The surface that this minibinder covers on its target, a DUF4364 domain-containing protein from Eubacteriales, is largely helical, with aromatic and aliphatic side chains set among lysines. Loops and strands add serines, threonines and tyrosines. All structures and binding effects described here are predicted by computation, not measured in a laboratory.

Target sequence: MADLKTLYRLIILYMLANTKLPLSNTQITGFMLDQEYTNYFIIQKSFSDLEAADLISSEPTYSNTFYQITEEGRYTLELFQDKISDSIKHDVHEFLSANDSEIHREAEASADYYSVEGGRYEVRCRIRSGSRSILDLTLEVSTKEQAAAISRNWSSGYIDAYTGLMDLLLK

Starting binder, 81 residues: MTLQEKFKETNSELADMITEEEDVAEILLKRDELANLIDEIYKELGYVDGDLEYFREYLKEDEEELKRNYPDAYEEYLRRR

Here is the predicted structure of the unmutated complex.
């Protein structure tokens, strides 16, 4: 049991160490559940344990949490990564390769919404390149359904939205 | 303690209960605590898409699996909830 808990933490560190982009809770959790390594509750506890030990850092939003490995996490991984089987390492690399486009989009584009006064909603849509903010747009909409739709569509539509704004305004 | 902190703590307790192979009816009751916390978080934040929706759907699937695999414990849970 203790070795298995350590293994799941190491798998998370390994995933984060093998990409330059932050990964979301949903991306990592979905991978580990699809592989049937463990269950959701143990995965979430592993994130909490890693964060408490400063082996990963998090950037929460209302809809998602993104993680990056710390230098202490890299050091820990170097000491213990031989505990991760070659099969698991292969699974991780296959996942990162197959989902490269989605990982880039989710790291670059985020949208959150929340209720505001008068029964209305605000949607905050962002485009980022690393730590640089490229676009930060706030839209007020009248219904939750509108806010949810914009939020769902942002990760697939942000390039067109940016291009459209630039075409309109640079003329 | 925030609702998000309560959620993390409750989830950690549940993970430990599963690891220690505690009674399945007790595990199901603890899962109800998490479901209630999700509802409270939705109420506080209005509407949150993403992580909480994924977790909510996972709880439904996990409950059905526990019902299939542990029908006696599931009946005890229903009597107690």
């Amino acid at each position: 049991m203790a070795d298995l808990k350590t293994l799941y933490r190491l798998i998370i560190l390994y995933m984060l160490a093998n990409t330059k982009l932050p990964l979301s809770n949903t991306q990592i959790t979905g991978f580990m559940l699809d592989q049937e390594y463990t269950n959701y509750f143990i995965i979430q506890k592993s994130f909490s344990d890693l964060e408490a030990a400063d082996l990963i850092s998090s950037e929460p939003t209302y809809s998602n949490t993104f993680y990056q490995i710390t230098e202490e996490g890299r050091y820990t991984l170097e000491l213990f990564q031989d505990k991760i089987s070659d099969s698991i390492k292969h699974d991780v690399h296959e996942f990162l390769s197959a989902n490269d486009s989605e990982i880039h989009r989710e790291a670059e584009a985020s949208a959150d919404y929340y209720s505001v006064e008068g029964g209305r909603y605000e949607v905050r849509c962002r485009i980022r390149s690393g730590s640089r903010s490229i676009l930060d747009l706030t839209l007020e909409v009248s219904t939750k359904e509108q806010a949810a739709a914009i939020s769902r569509n942002w990760s697939s539509g942000y390039i067109d939205a940016y291009t459209g704004l630039m075409d309109l305004l640079l003329k | 303690m925030t609702l998000q902190e309560k959620f993390k703590e409750t989830n950690s307790e549940l993970a430990d209960m599963i690891t220690e192979e505690e009674d399945v009816a007790e595990i199901l009751l603890k899962r109800d605590e998490l479901a209630n916390l999700i509802d409270e978080i939705y109420k506080e934040l209005g509407y949150v898409d993403g992580d909480l929706e994924y977790f909510r759907e996972y709880l439904k699937e996990d409950e059905e699996e526990l019902k299939r695999n542990y029908p006696d414990a599931y009946e005890e849970y229903l009597r107690r909830r």

## Variant 1: position 19

With methionine in place of the binder's Thr19, does predicted binding drop?

Result: Yes, it drops sharply. Thr19, in helix 1, rests against target Lys5. The variant cannot be placed reliably on the target, so contacts do not explain the loss. The start remains the running best.

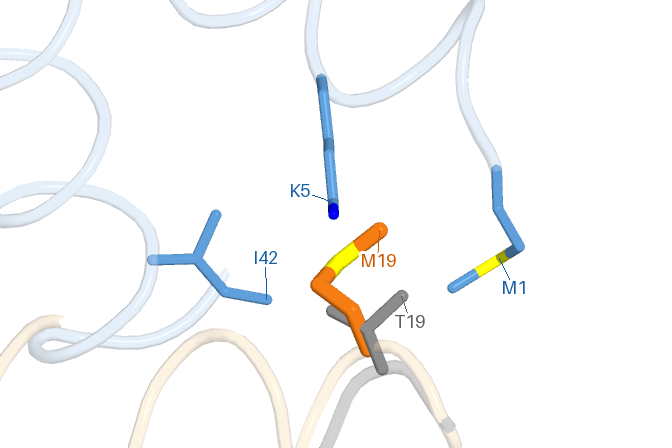
Methionine (orange) in place of Thr19 (gray), overlaid on the earlier pose, with target Met1, Lys5 and Ile42 (blue). Each close-up shows one of several predicted models, with close polar atoms joined by dashes; the text follows the consensus of the predictions, so the two can differ.

## Variant 2: positions 15, 34 and 59

What is the binding consequence of proline in place of Ala15, aspartate in place of Leu34 and valine in place of Leu59?

Result: Greatly reduced predicted binding, with no dependable pose. All three original residues touch target Phe41, and Ala15 also meets target Ile42 and Lys45. Proline may distort helix 1, and aspartate puts charge beside an aromatic ring, but their effects cannot be separated.

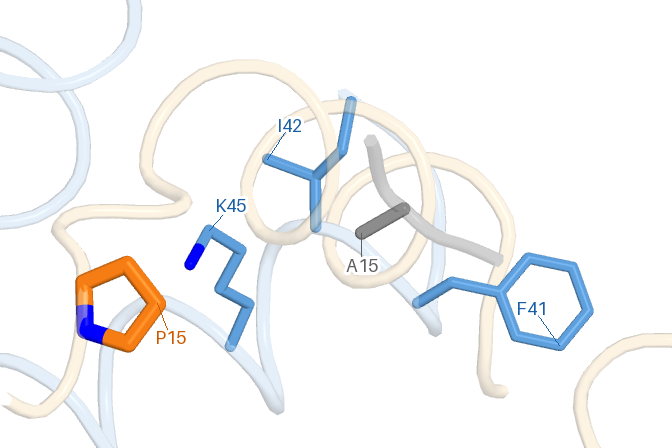
Proline in place of Ala15, overlaid on the earlier pose, with target Phe41, Ile42 and Lys45.

## Variant 3: positions 31, 49 and 55

Up, down or flat: binding with tryptophan in place of Arg31, tyrosine in place of Asp49 and isoleucine in place of Phe55?

Result: Far down in the prediction, and the placement is uncertain. Originally, Arg31 in helix 2 meets target Phe41, loop residue Asp49 grazes target Ser63, and Phe55 in helix 3 lies against target Tyr40 and Phe41. Losing that aromatic packing is one possible cause.

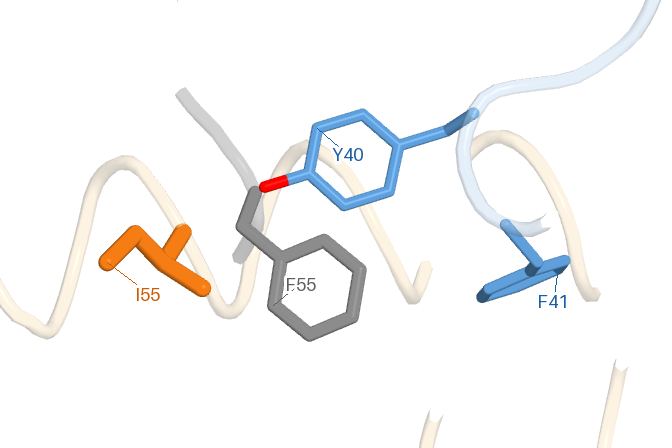
Isoleucine in place of Phe55, overlaid on the earlier pose, with target Tyr40 and Phe41.

## Variant 4: position 51

How does glutamate in place of Asp51 change binding?

Result: It boosts predicted binding and gives the new running best. Both residues, in helix 3, touch target Asn64 and hydrogen-bond to the backbone of target Ser63 and Thr65. Glutamate trades a hydrogen bond to target Thr26 for another to Thr65, and adds packing against target Asn25 and Thr65, probably through its longer reach. Binder Tyr58 loses contact with target Leu33.

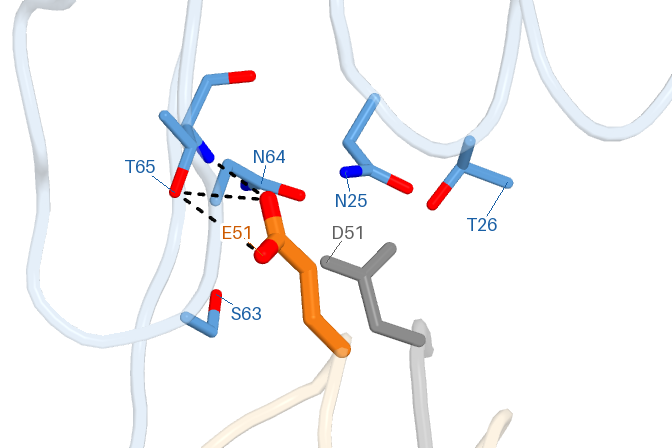
Glutamate in place of Asp51, with target Asn25, Thr26, Ser63, Asn64 and Thr65.

## Variant 5: positions 46 and 48

Judge asparagine in place of Gly46 with tryptophan in place of Val48: does binding drop?

Result: Yes, predicted binding drops steeply, and no clear pose emerges. In this binder loop, Gly46 brushes target Tyr114 and Ser115, while Val48 leans on target Tyr113. The loop may not accommodate the added bulk.

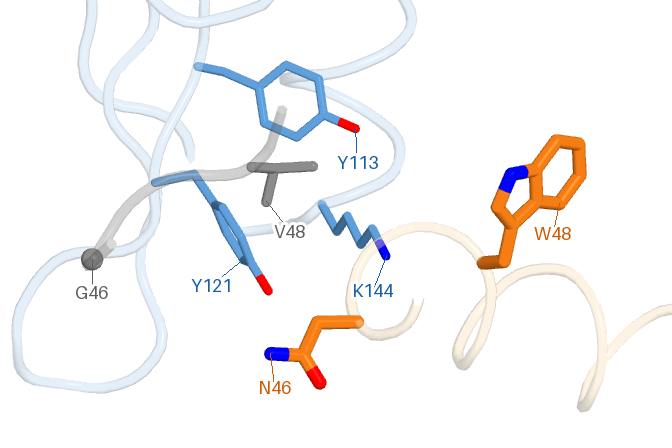
Tryptophan in place of Val48 and asparagine in place of Gly46, overlaid on the earlier pose, with target Tyr113, Tyr121 and Lys144.

## Variant 6: positions 47, 48 and 58

What follows from phenylalanine in place of Tyr47, leucine in place of Val48 and tryptophan in place of Tyr58?

Result: Much reduced computed binding, without a trustworthy pose. Beforehand, Tyr47 touches target Tyr62 and Tyr114, Val48 touches target Tyr113, and Tyr58 in helix 3 meets target Tyr40 and Phe41. Each replacement is chemically conservative, which suggests that exact shape matters somewhere among them.

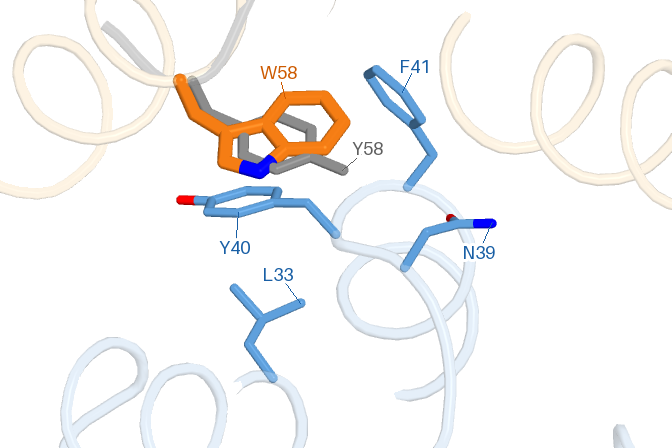
Tryptophan in place of Tyr58, overlaid on the earlier pose, with target Leu33, Asn39, Tyr40 and Phe41.

## Variant 7: positions 19, 62 and 70

Up, down or flat: binding with methionine in place of Thr19, phenylalanine in place of Asp62 and histidine in place of Tyr70?

Result: Up in the prediction, and all three are carried forward. Met19 keeps threonine's contacts, here target Met1 and Lys5, and adds the target's hydrophobic Leu4 and Ile42. Phe62, in helix 3, offers target Phe41 a ring instead of a charge. Loop position 70 makes no lasting contact either way. Methionine alone fares badly in the starting design, so its effect seems to depend on the surrounding sequence.

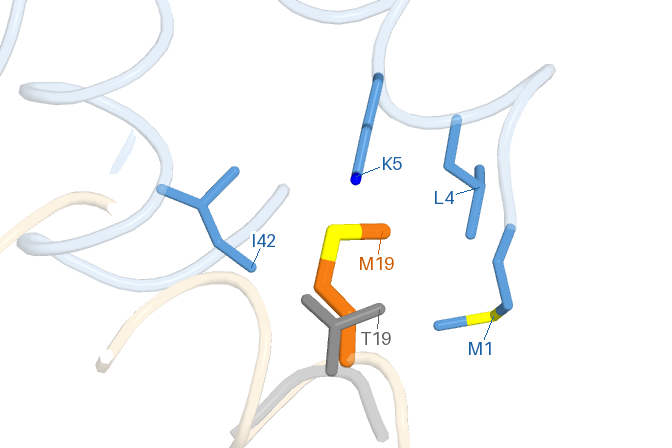
Methionine in place of Thr19, with target Met1, Leu4, Lys5 and Ile42.

## Variant 8: position 15

Briefly, how does isoleucine in place of Ala15 change binding?

Result: It severely erodes predicted binding. Alanine sits against target Phe41, Ile42 and Lys45, where a larger, branched side chain probably lacks room.

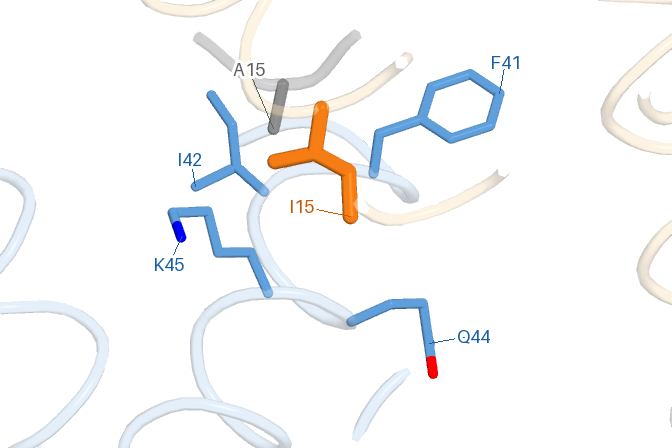
Isoleucine in place of Ala15, with target Phe41, Ile42, Gln44 and Lys45.

## Variant 9: positions 46, 49 and 50

With lysine in place of Gly46, asparagine in place of Asp49 and glutamate in place of Gly50, does binding drop?

Result: Yes, modelled binding drops heavily, leaving the pose unresolved. The backbone of Gly46 hydrogen-bonds to target Ser115 in the running best, while Asp49 and Gly50 skim target Tyr62 and Ser63. The glycines may allow a turn or close approach that larger residues prevent.

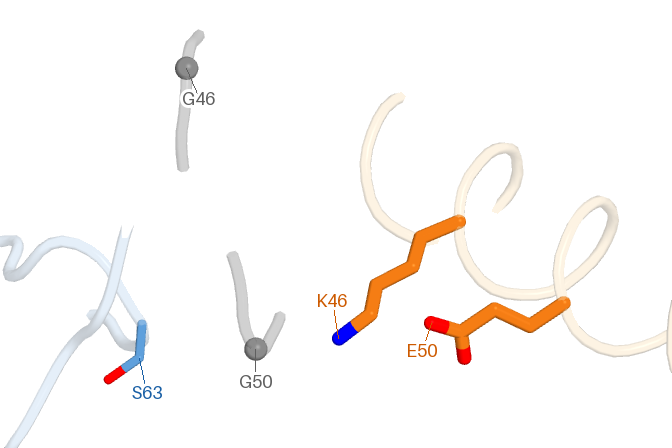
Lysine in place of Gly46 and glutamate in place of Gly50, overlaid on the earlier pose, with target Ser63.

## Variant 10: position 14

What is the binding consequence of serine in place of Leu14?

Result: Essentially unaltered predicted binding, and leucine stays. Either residue touches target Phe41 from helix 1, so leucine's hydrophobic bulk appears dispensable.

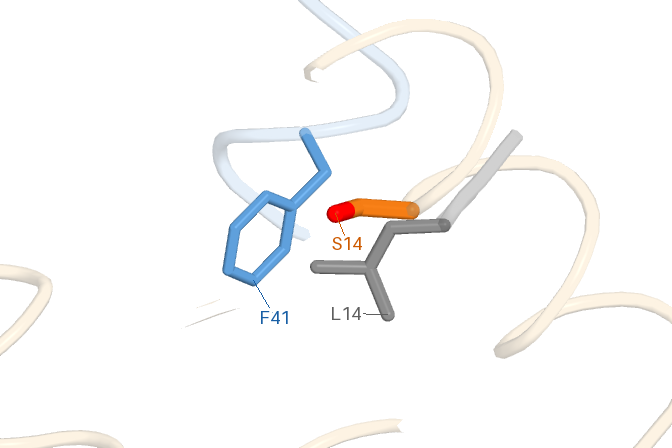
Serine in place of Leu14, with target Phe41.

## Variant 11: position 14

Up, down or flat: binding with lysine in place of Leu14?

Result: Far down, as computed, with no reliable placement. Since serine is tolerated beside target Phe41, the trouble is more likely lysine's charge or length than the loss of leucine.

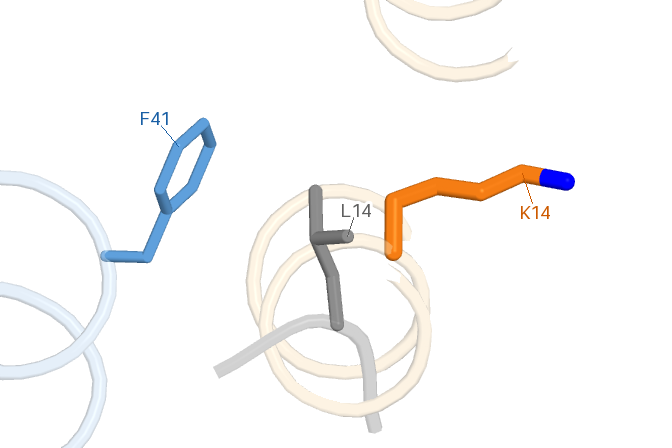
Lysine in place of Leu14, with target Phe41.

## Variant 12: positions 11 and 51

How does histidine in place of both Asn11 and Glu51 change binding?

Result: It boosts predicted binding, and both join the running best. His11, in helix 1, keeps asparagine's packing and hydrogen bond with target Phe41, and also reaches target Gln44 and Lys45. His51 lies against target Ser63 and Asn64, bonding to the Asn64 backbone and Thr65, but gives up target Asn25 and the earlier backbone bonds.

Elsewhere, binder Ile18, Met19 and Tyr54 gain target Ile42, Tyr8 and Thr26, respectively. Binder Ser12 loses its hydrogen bond to target Lys45, and Ala15 and Leu34 part from target Phe41. Histidine's mix of packing and hydrogen bonding may help, though neither replacement can be credited alone.

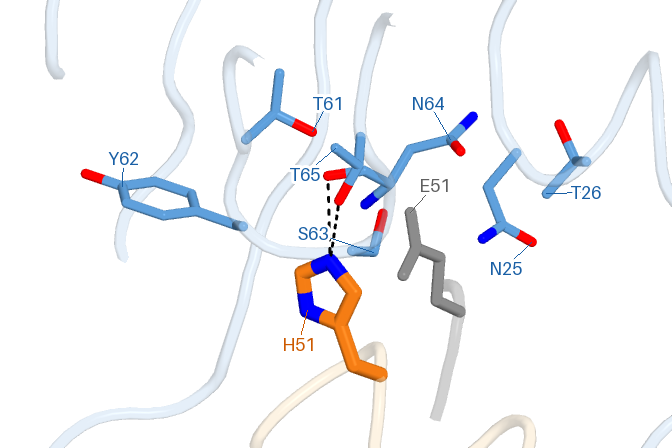
Histidine in place of Glu51, with target Asn25, Thr26 and Thr61 through Thr65.

## Variant 13: positions 19 and 51

Judge glutamate in place of both Met19 and His51: does binding drop?

Result: Yes, predicted binding drops. Glu19 retains target Lys5 and Ile42 but loses Leu4 and Tyr8, and binder Ile18 loses target Asn39 and Ile42. Glu51 bonds to target Thr65 but no longer touches Ser63. A charge at position 19 may suit its hydrophobic surroundings poorly, although either replacement could contribute.

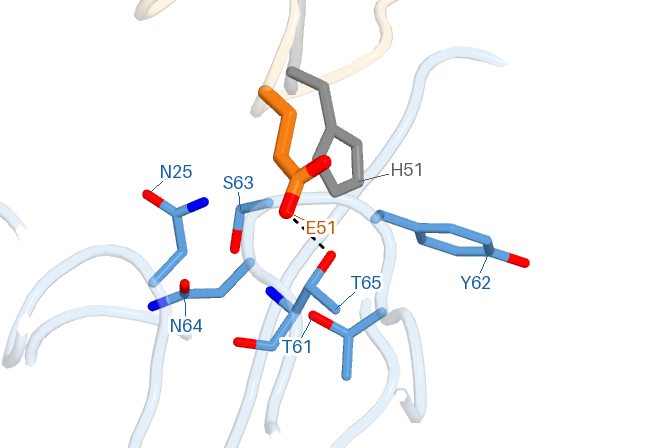
Glutamate in place of His51, with target Asn25 and Thr61 through Thr65.

## Variant 14: positions 47 and 59

What follows from phenylalanine in place of Tyr47 and valine in place of Leu59?

Result: Roughly unaltered predicted binding, so neither is kept. Position 47 shifts from target Tyr114 to target Tyr62 and Ser115, while position 59 stays on target Phe41. That ring gains binder Leu34 and loses binder Tyr58, and His51 adds packing against target Thr65. These exchanges may balance out.

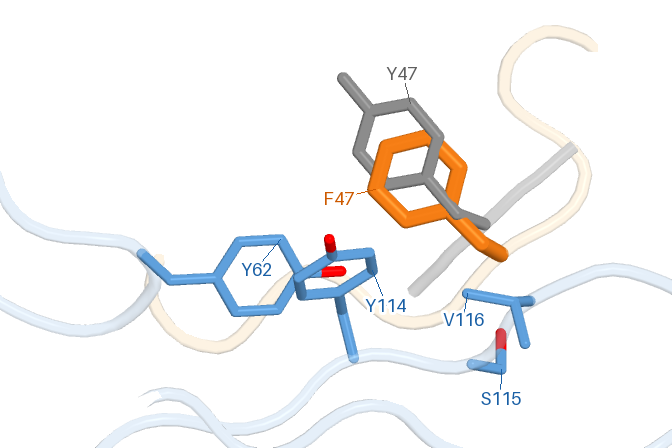
Phenylalanine in place of Tyr47, with target Tyr62, Tyr114, Ser115 and Val116.

## Variant 15: position 54

Up, down or flat: binding with threonine in place of Tyr54?

Result: About flat in the prediction, and tyrosine stays. This helix 3 position swaps target Thr26 for Tyr40, while binder Glu20 gains target Met1 and binder Tyr47 loses target Tyr114. A ring seems unnecessary here.

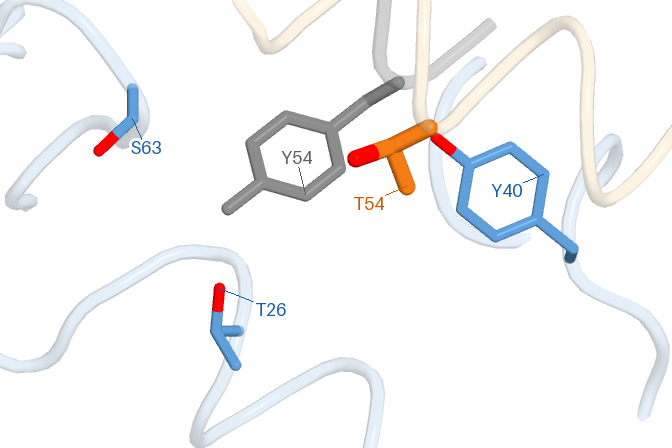
Threonine in place of Tyr54, with target Thr26, Tyr40 and Ser63.

## What does this target want from a binder?

Variant 12 is the overall best, predicted to bind far better than the start. It carries His11, Met19, His51, Phe62 and His70, and its interface is modelled with confidence.

Final sequence: MTLQEKFKETHSELADMIMEEEDVAEILLKRDELANLIDEIYKELGYVDGHLEYFREYLKEFEEELKRNHPDAYEEYLRRR

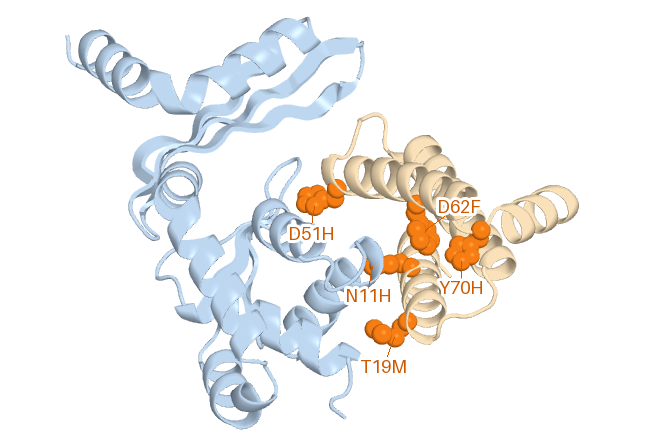
The final complex, with the target pale blue, the binder pale orange and side chains that differ from the start as orange spheres.

The predictions favor surrounding target Phe41 with hydrophobic and aromatic side chains, here binder Leu14, Ile18, Phe55, Tyr58, Leu59 and Phe62. Along helix 1, they favor a small residue at 15 and, in this sequence, methionine at 19 reaching target Leu4, Tyr8 and Ile42, while Asp16 forms a salt bridge with target Lys5. Paired histidines at 11 and 51 supply both packing and hydrogen bonds.

Positions 14 and 54 tolerate a small polar residue. The predictions argue against lysine at 14 and branched bulk at 15. Less certainly, because those replacements come in groups, they also disfavor proline at 15, negative charge at 19, losing the ring at 55, and enlarging Gly46, Val48 or Gly50.